The binder, an antibody Fv, covers a mostly helical surface and an adjoining strand edge on the NTF2 domain of a putative G3BP-like protein from Schizosaccharomyces pombe.

Target: IGWMFVQEYYTYLNKEPNRLHCFYTKKSTLIHGDEGESISLCHGQQEIHNKILDLDFQNCKVLISNVDSLASSNGGIVIQVLGEMSNKGKLSRKFAQTFFLAEQPNGYFVLNDIFRF

Starting binder: VH: EVQLVESGGGLVQPGGSLRLSCAASGFTDDSYFMNWVRQAPGKGLEWVGEILVGKVISTTHYAESVKGRFTISRDDSKNSLYLQMNSLKTEDTAVYYCARLTILYDPERGRYYTRLPWGQGTTVTVSS VL: DIVMTQTPLSLSVTPGQPASISCKSSQSLLDNKGRNLLNWVLQKPGQSPQRLIYEASIRDSGVPDRFSGSGSGTDFTLKISRVEAEDVGVYYCMQDIFFLTFGQGTKLEIK

A model of the two together, with the target as the first chain:
Amino acid sequence: IGWMFVQEYYTYLNKEPNRLHCFYTKKSTLIHGDEGESISLCHGQQEIHNKILDLDFQNCKVLISNVDSLASSNGGIVIQVLGEMSNKGKLSRKFAQTFFLAEQPNGYFVLNDIFRF
Amino acid sequence: EVQLVESGGGLVQPGGSLRLSCAASGFTDDSYFMNWVRQAPGKGLEWVGEILVGKVISTTHYAESVKGRFTISRDDSKNSLYLQMNSLKTEDTAVYYCARLTILYDPERGRYYTRLPWGQGTTVTVSS
Amino acid sequence: DIVMTQTPLSLSVTPGQPASISCKSSQSLLDNKGRNLLNWVLQKPGQSPQRLIYEASIRDSGVPDRFSGSGSGTDFTLKISRVEAEDVGVYYCMQDIFFLTFGQGTKLEIK
Repeated sequence: IGWMFVQEYYTYLNKEPNRLHCFYTKKSTLIHGDEGESISLCHGQQEIHNKILDLDFQNCKVLISNVDSLASSNGGIVIQVLGEMSNKGKLSRKFAQTFFLAEQPNGYFVLNDIFRF
Repeated sequence: EVQLVESGGGLVQPGGSLRLSCAASGFTDDSYFMNWVRQAPGKGLEWVGEILVGKVISTTHYAESVKGRFTISRDDSKNSLYLQMNSLKTEDTAVYYCARLTILYDPERGRYYTRLPWGQGTTVTVSS
Repeated sequence: DIVMTQTPLSLSVTPGQPASISCKSSQSLLDNKGRNLLNWVLQKPGQSPQRLIYEASIRDSGVPDRFSGSGSGTDFTLKISRVEAEDVGVYYCMQDIFFLTFGQGTKLEIK
């Protein structure tokens, strides 16, 4: 499940970033920033959608070095991704991204998303 | 060619329940969006909700007017999607359509495009 | 929610004459790849809806070239260069950048 999710997520990030908000719900939260940066939390699909658009992913390529997943409360899954990200053909940057996948009647959704360079 | 057939419409009293089905035939898509759209008599089109069907991710989203009362689900064994409607009100009277949004790749020039086929609709009448 | 506003709501056209329908959105429909995620949908009398235009200007398969779409951001236009009897019905603009929402519809009739 963890590796399949990661493939699905970063495929959309590369090919259709404008639809990534559909991975989240109104209860979801997202943090995206550099190491040590003070940033505000995005809450709900609208703010997450706006943030993803503002990040301006264009032909973003991701090289994954690690994927770890752990079962958690209420059937949830914690996933940590370590890798490198190159956006717009620019120099790649190392990142860590942590997801919490929560269950809902038809599968999983991203409840929490923390991304740091 | 993708074909969509809705079924399960009928007459139901206020407060009752009804389950609509959307059966699809055609291509095997890795992921797609299925939307329910309704049209009250003499009125325009109104989005009801959608389901994203992915390999791991499966999310549902609903219009405020139906949230808490309607649930979209899937049955992979029957290649079908359902709209479970509970606590029905007279204002839920409408023709209900399913519409499938699929993102496809055009290998000729390396572009994505979409298809959005619609079903024929199924009529739901909520009255005493 | 993204609100879609169409004008006019009703249009009566002499056959062979042009027709134009405007659609405004409460938010930009432009995505990261420079596409405007605006669709035009036609519902002919007694039929289910069918899409005519996607990405503001691209005709769906089988749609006659007398239909053209234009616009960007929040302002969009559907034009029919020469209206034919088969074009009667209700035209809706529909955004698909953040779920789906529809305009109120424009009923096209022949004089």

All structures and outcomes here come from computational prediction, not measurement. Binder residues carry H: (heavy chain) or L: (light chain) and are numbered sequentially along each chain; unprefixed residues are the target's. Each variant is built on and compared with the baseline, the best design so far.

Problem. L:K33 rests on P17 and hydrogen-bonds to the K15 backbone. Should the L:K33Y variant bind worse than the baseline?

Solution. No, it is predicted to bind about the same, and the swap is dropped. Tyrosine keeps P17, reaches Q58 and N59, and bonds to the N14 and N59 backbones, apparently an even trade.

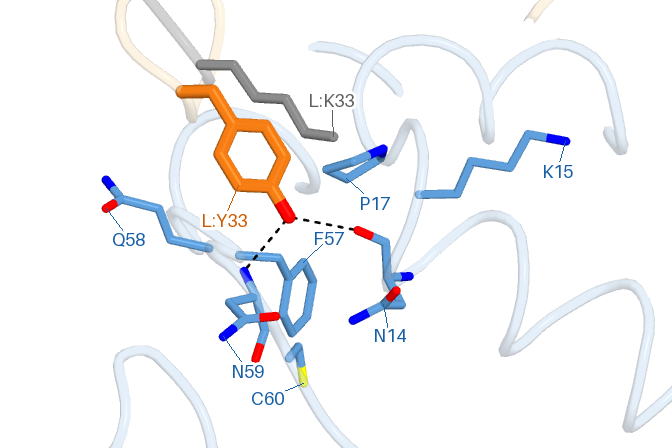
L:K33Y, with the old side chain in gray, the new in orange, and target residues including K15, P17 and N59 in blue. Dashes in these pictures mark polar contacts in a single prediction; the text goes by what most predictions agree on, which may be fewer bonds.

Problem. H:K55 touches M4 and E8, and L:N32 touches P17 and L53. L:I97 only grazes the target, and H:R109 has no lasting contact. Is complex formation favoured or disfavoured by H:K55S + H:R109T + L:N32S + L:I97L?

Solution. Disfavoured, by prediction, so the baseline stands. L:S32 gains D56 and Q58 but leaves P17, L:L97 engages H49, and H:S55 loses M4. Lost packing may matter, but no single swap can be blamed.

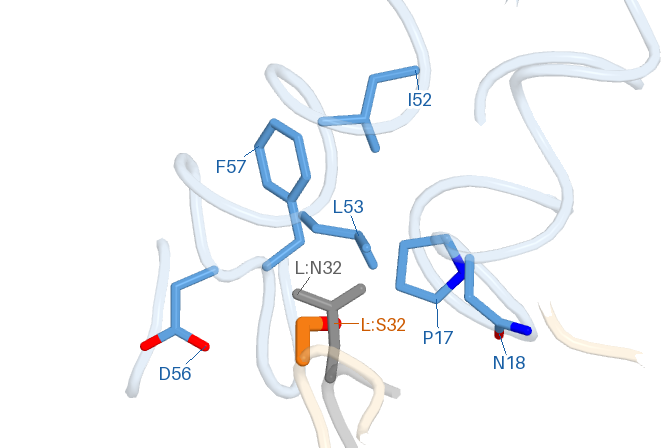
L:N32S beside target P17, L53 and D56.

Problem. H:S58 bonds to the N106 backbone and pairs backbone to backbone with Y108. Does H:S58G leave binding unchanged?

Solution. Yes, predicted binding is essentially unchanged, and serine stays. Glycine loses N106 but preserves the Y108 pairing, suggesting that the hydroxyl is dispensable.

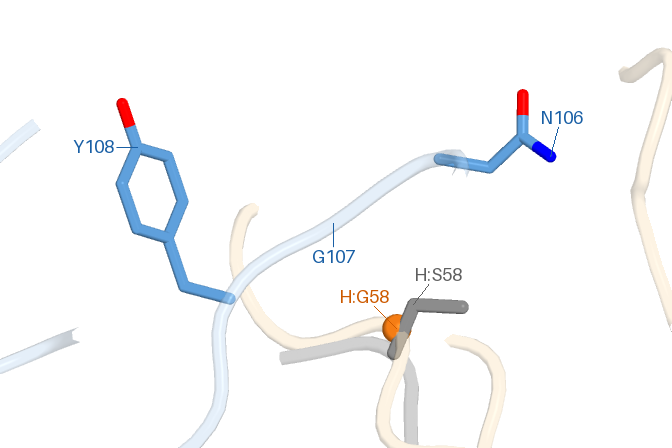
H:S58G beside target N106, G107 and Y108.

Problem. L:F98 nestles among H21, Q45, Q46 and H49. Does L:F98Q disrupt association?

Solution. No, modelled association is about the same, and the baseline stands. Glutamine hydrogen-bonds to Q46, which may offset the lost ring packing on this polar patch.

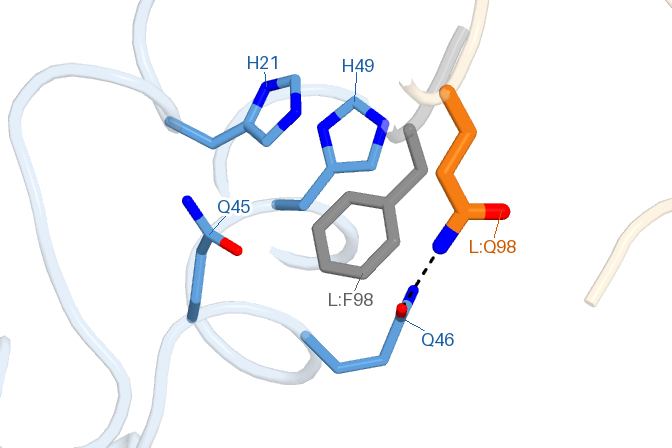
L:F98Q among target H21, Q45, Q46 and H49.

Problem. H:L52 lies against C22 and F23, and H:S58 against N106 and Y108. L:I97 brushes N18, H21 and H49, while H:L116 has no stable contact. After H:L52F + H:S58G + H:L116F + L:I97F, does the binder attach better?

Solution. Yes, it is predicted to attach better, and all four swaps enter the baseline. H:F52 spans Y12 and F23, L:F97 covers H49 and L53, and the H:G58 backbone bonds to Q104. The rings plausibly fill space better, though the credit belongs to the set.

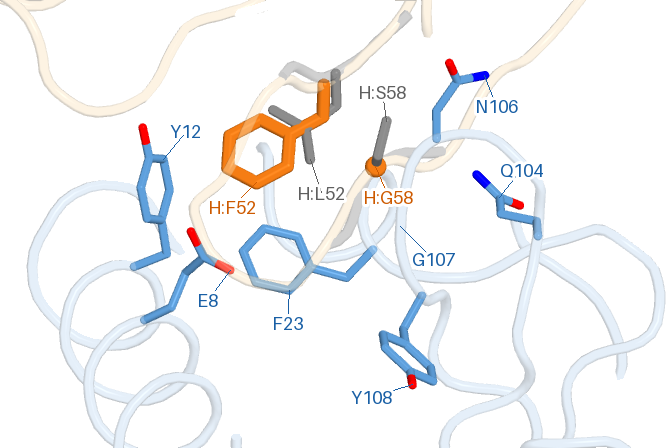
H:S58G and H:L52F with target Y12, F23, Q104 and Y108.

Problem. L:D96 forms a salt bridge with R19. With L:D96Q, would the binder hold on more firmly?

Solution. No, about as firmly in the model, so aspartate stays. Glutamine only skims N18 and R19, but H:E50 now pairs with R19, perhaps standing in for the lost charge.

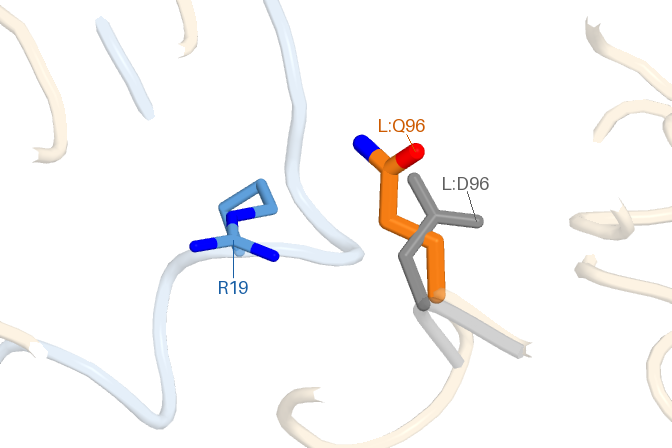
L:D96Q beside target R19.

Problem. H:T59 sits on F23 and F109, and L:R35 pairs with E16 and bonds to N18. L:F97 covers H49 and L53, and L:F99 meets H21 and Q45. Should H:T59W + L:R35H + L:F97T + L:F99H bind worse than the baseline?

Solution. Yes, far worse by prediction, and the set is discarded. Tryptophan leaves both phenylalanines for C22, perhaps too bulky for threonine's niche. L:H35 and L:H99 disengage, and L:T97 loses L53, so the damage may be shared.

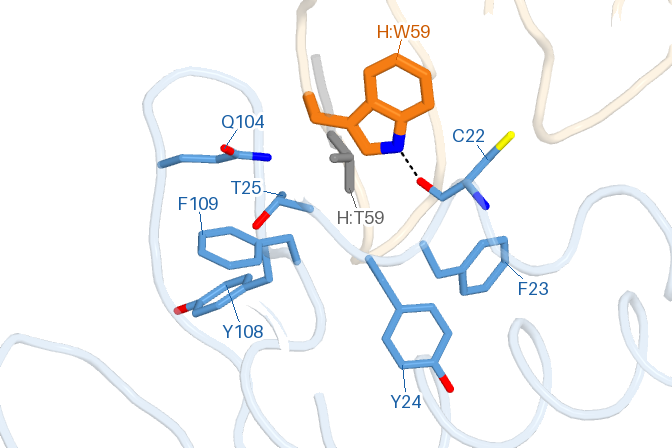
H:T59W beside target C22, F23 and F109.

Problem. L:F97 leans on H49 and L53, and its backbone bonds to H49. Is complex formation favoured or disfavoured by L:F97S?

Solution. Neither, as computed, and phenylalanine remains. Serine keeps the backbone bond without the packing, suggesting that this ring is not essential.

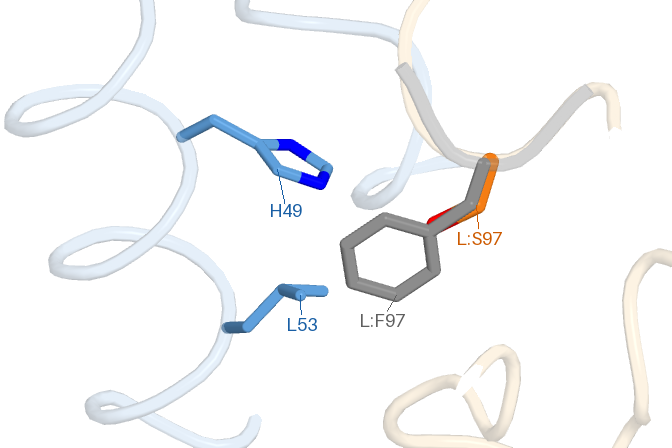
L:F97S beside target H49 and L53.

Problem. H:V56 tucks against M4, F5 and Y108, with backbone bonds to E8 and Y108. Does H:V56I leave binding unchanged?

Solution. Yes, expected binding is much the same, so valine stays. Isoleucine keeps these contacts and adds I1; either branched side chain seems to satisfy this hydrophobic patch.

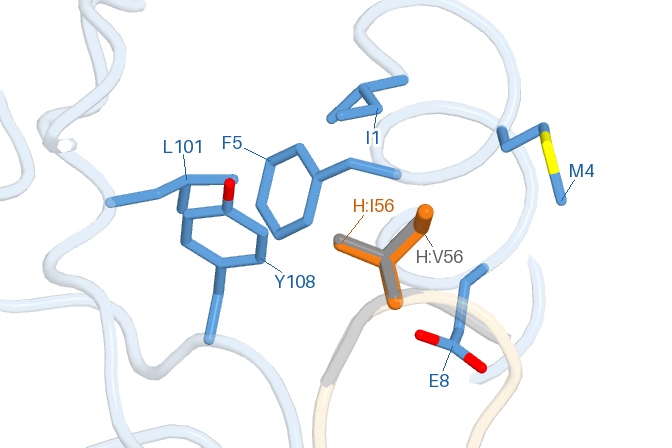
H:V56I among target I1, M4, F5 and Y108.

Problem. L:N32 touches L53 and hydrogen-bonds with D56, F57 and Q58. Does L:N32S disrupt association?

Solution. No, predicted association is unaffected, and the baseline stands. Only the bond from its backbone to Q58 survives. The others may be worth little because water can replace them.

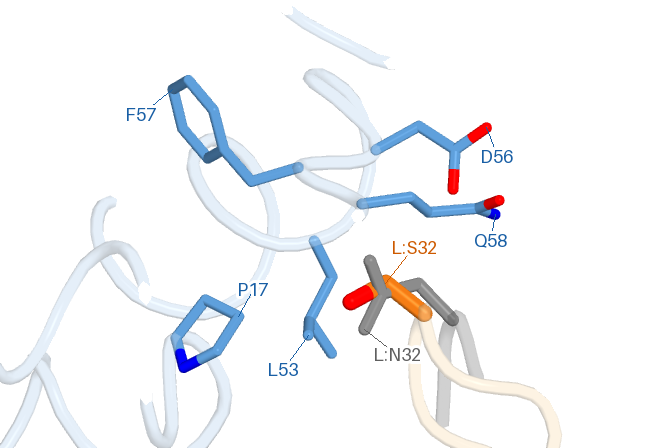
L:N32S beside target L53, D56, F57 and Q58.

Problem. H:K55 touches M4, H:I57 fits against F5, E8, F23 and F109, and both backbones bond to E8. L:D31 grazes N18, while L:N32 bonds to the D56 loop. After H:K55N + H:I57L + L:D31T + L:N32K, does the binder attach better?

Solution. No, it is predicted to attach less well, and the set is dropped. H:L57 exchanges F109 and E8 for Y108, and neighbouring H:V56 loses its backbone bonds. H:N55 keeps its contacts, L:T31 meets N18, and L:K32 pairs with D54. A disturbed heavy-chain loop is one possible cause, though no swap is isolated.

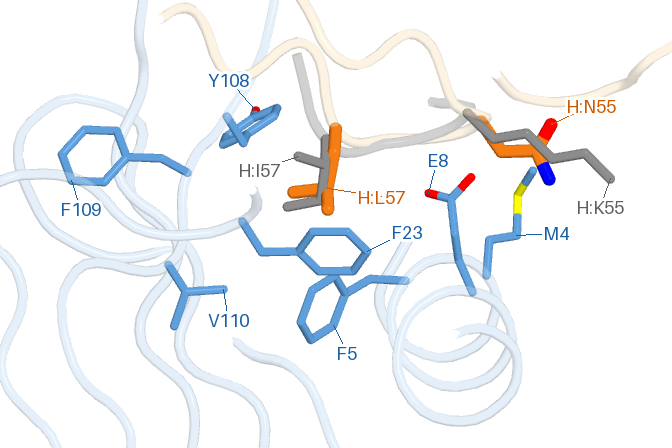
H:I57L and H:K55N with target M4, F5, E8, F23 and F109.

Problem. L:K33 still contacts P17 and the K15 backbone. With L:K33L, would the binder hold on more firmly?

Solution. No, about as firmly by prediction, and lysine stays. Leucine moves onto Q58. With lysine, tyrosine and leucine faring alike, this position appears permissive.

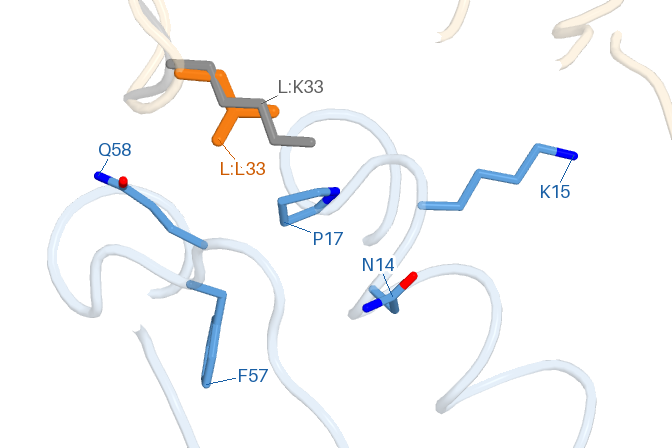
L:K33L beside target K15, P17 and Q58.

Problem. H:G54 hardly reaches E8. Should the H:G54A variant bind worse than the baseline?

Solution. No, it is predicted to bind better and becomes the baseline. The new methyl rests on E8, although the H:V56 and H:I57 backbones lose their bonds to that residue. Alanine may help by stiffening the loop as well as by packing.

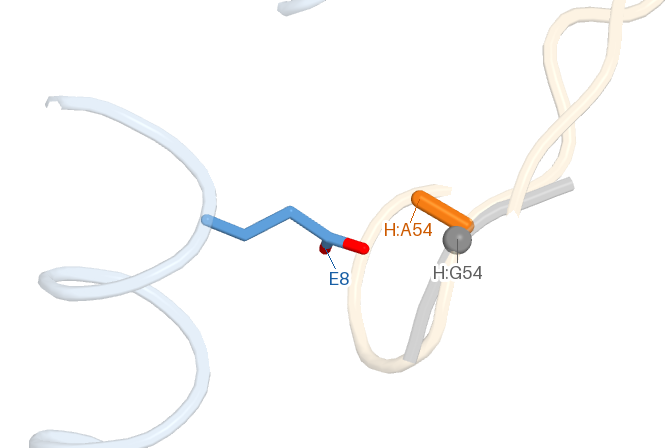
H:G54A beside target E8.

Problem. L:R35 makes a salt bridge with E16. Is complex formation favoured or disfavoured by L:R35Y?

Solution. Neither, in the model, so arginine remains. Tyrosine finds no lasting partner. The bridge may contribute little, or new contacts from H:I103 to R19 and H:Y112 to K15 may compensate.

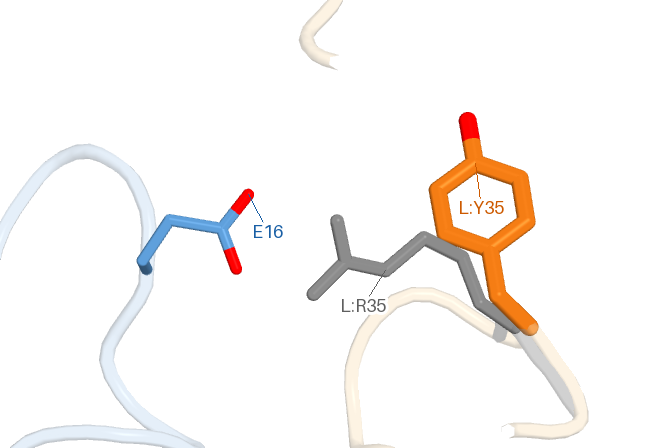
L:R35Y beside target E16.

Problem. H:E50 makes only glancing contact with C22. Does H:E50L leave binding unchanged?

Solution. Yes, computed binding is about level, and the swap is dropped. Leucine does not engage the target, and there is probably little here to lose.

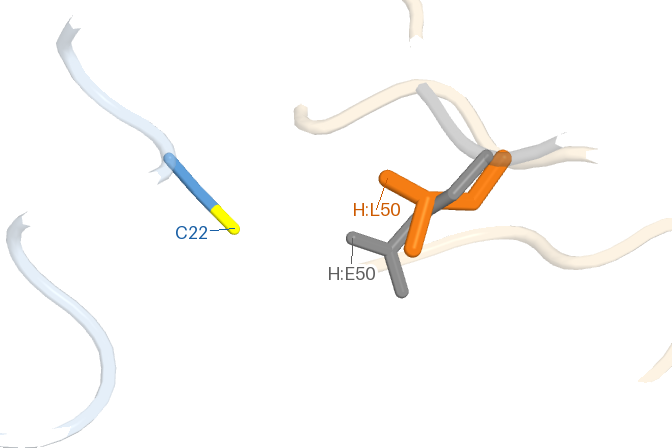
H:E50L beside target C22.

Problem. The L:F98 ring spans H21, Q45, Q46 and H49. Does L:F98T disrupt association?

Solution. Yes, predicted association weakens, so phenylalanine stays. Threonine touches and bonds to H49 alone. Since glutamine is tolerated in an earlier baseline, reach toward Q46 may matter more than aromaticity.

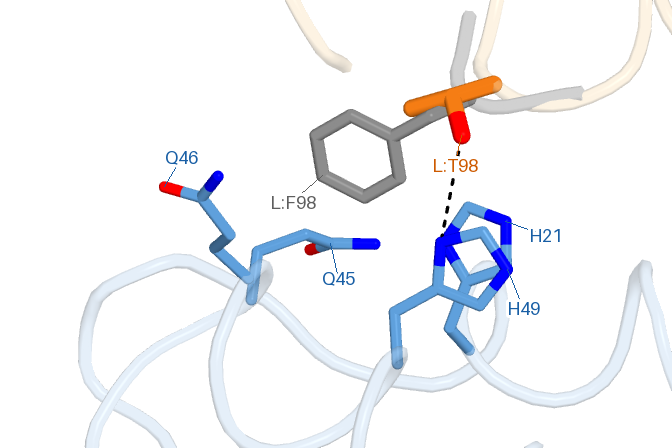
L:F98T among target H21, Q45, Q46 and H49.

Problem. H:F52 covers Y12, C22 and F23, H:A54 touches E8, H:G58 bonds to Q104 and Y108, and L:F97 meets N18, H49 and L53. After H:F52L + H:A54G + H:G58S + L:F97I, does the binder attach better?

Solution. No, it is predicted to attach far less well, and the baseline stands. H:L52 loses Y12, H:S58 trades Q104 for G107, and H:G54 and L:I97 scarcely reach the target. Reduced packing is a likely cause. This variant is the starting binder plus H:L116F, so that swap alone does not account for the gains so far.

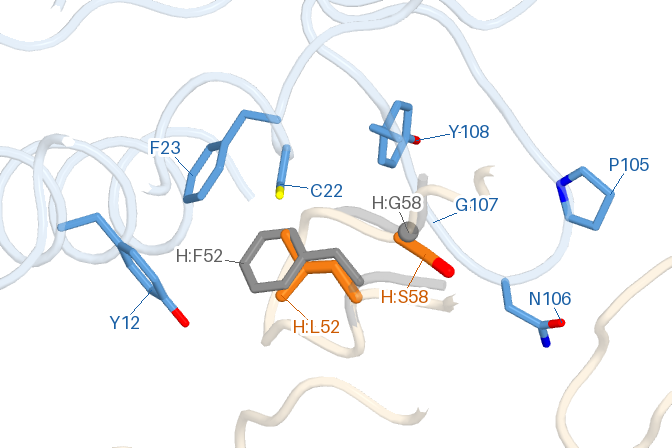
H:G58S and H:F52L with target Y12, C22, F23, G107 and Y108.

Problem. H:L101 just brushes R19. With H:L101D, would the binder hold on more firmly?

Solution. No, about as firmly as modelled before, and leucine stays. Aspartate forms a salt bridge with R19, but stripping water from the charges may cancel the benefit.

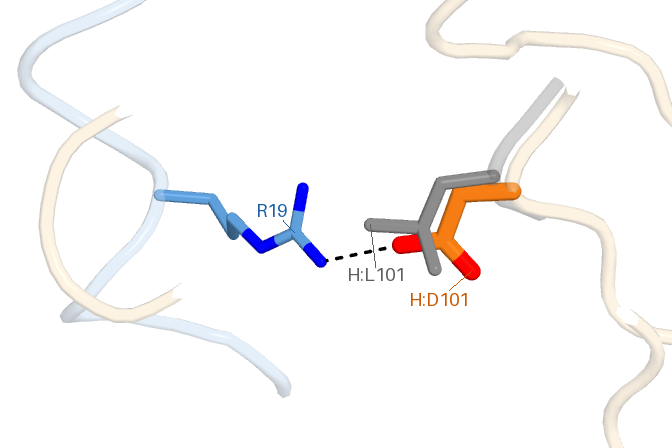
H:L101D beside target R19.

Problem. H:G58 uses its backbone to bond with Q104 and Y108. Should the H:G58V variant bind worse than the baseline?

Solution. No, it is predicted to bind better, and the swap is kept. Valine gives up Q104, retains the Y108 pairing and lies against G107. Serine can also touch G107, yet alone fares like glycine, so valine's edge may come from its nonpolar, beta-branched shape, which suits an extended strand.

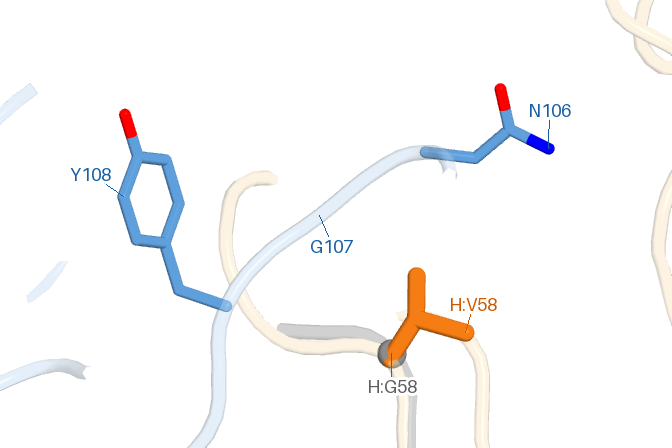
H:G58V beside target N106, G107 and Y108.

The best design overall carries H:L52F + H:G54A + H:S58V + H:L116F + L:I97F. It is predicted to bind far better than the start, with a confidently modelled interface.

Final binder: VH: EVQLVESGGGLVQPGGSLRLSCAASGFTDDSYFMNWVRQAPGKGLEWVGEIFVAKVIVTTHYAESVKGRFTISRDDSKNSLYLQMNSLKTEDTAVYYCARLTILYDPERGRYYTRFPWGQGTTVTVSS VL: DIVMTQTPLSLSVTPGQPASISCKSSQSLLDNKGRNLLNWVLQKPGQSPQRLIYEASIRDSGVPDRFSGSGSGTDFTLKISRVEAEDVGVYYCMQDFFFLTFGQGTKLEIK

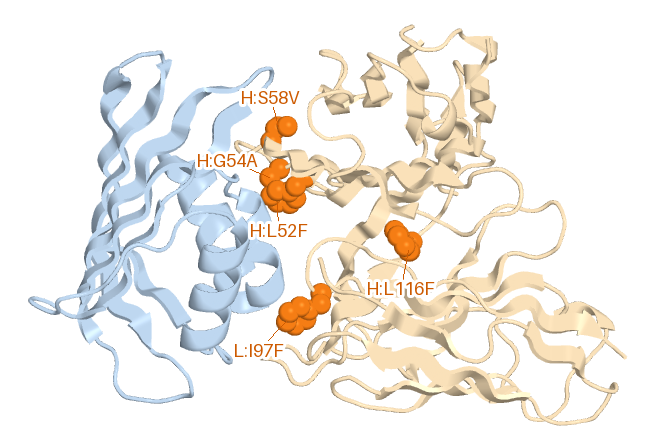
The final complex, with the target pale blue, the binder pale orange, and side chains that differ from the start as orange spheres.

The predictions favour a binder whose second heavy-chain loop pairs with the Y108 backbone and lays nonpolar side chains over F5, Y12, F23 and F109. The clearest preferences, each shown by a single swap, are alanine at H:54 and valine at H:58. Valine or isoleucine serves at H:56. Phenylalanine at H:52, isoleucine at H:57 and threonine at H:59 have support only from combined swaps. On the light chain, L:98 appears to need the reach of phenylalanine or glutamine, while L:97 accepts either phenylalanine or serine.

The predictions give little reward for adding a salt bridge to R19 or making single swaps at L:32, L:33 or L:35. They argue against short threonine at L:98 and, less certainly, against bulky tryptophan at H:59, leucine at H:57, or giving up several packing contacts at once.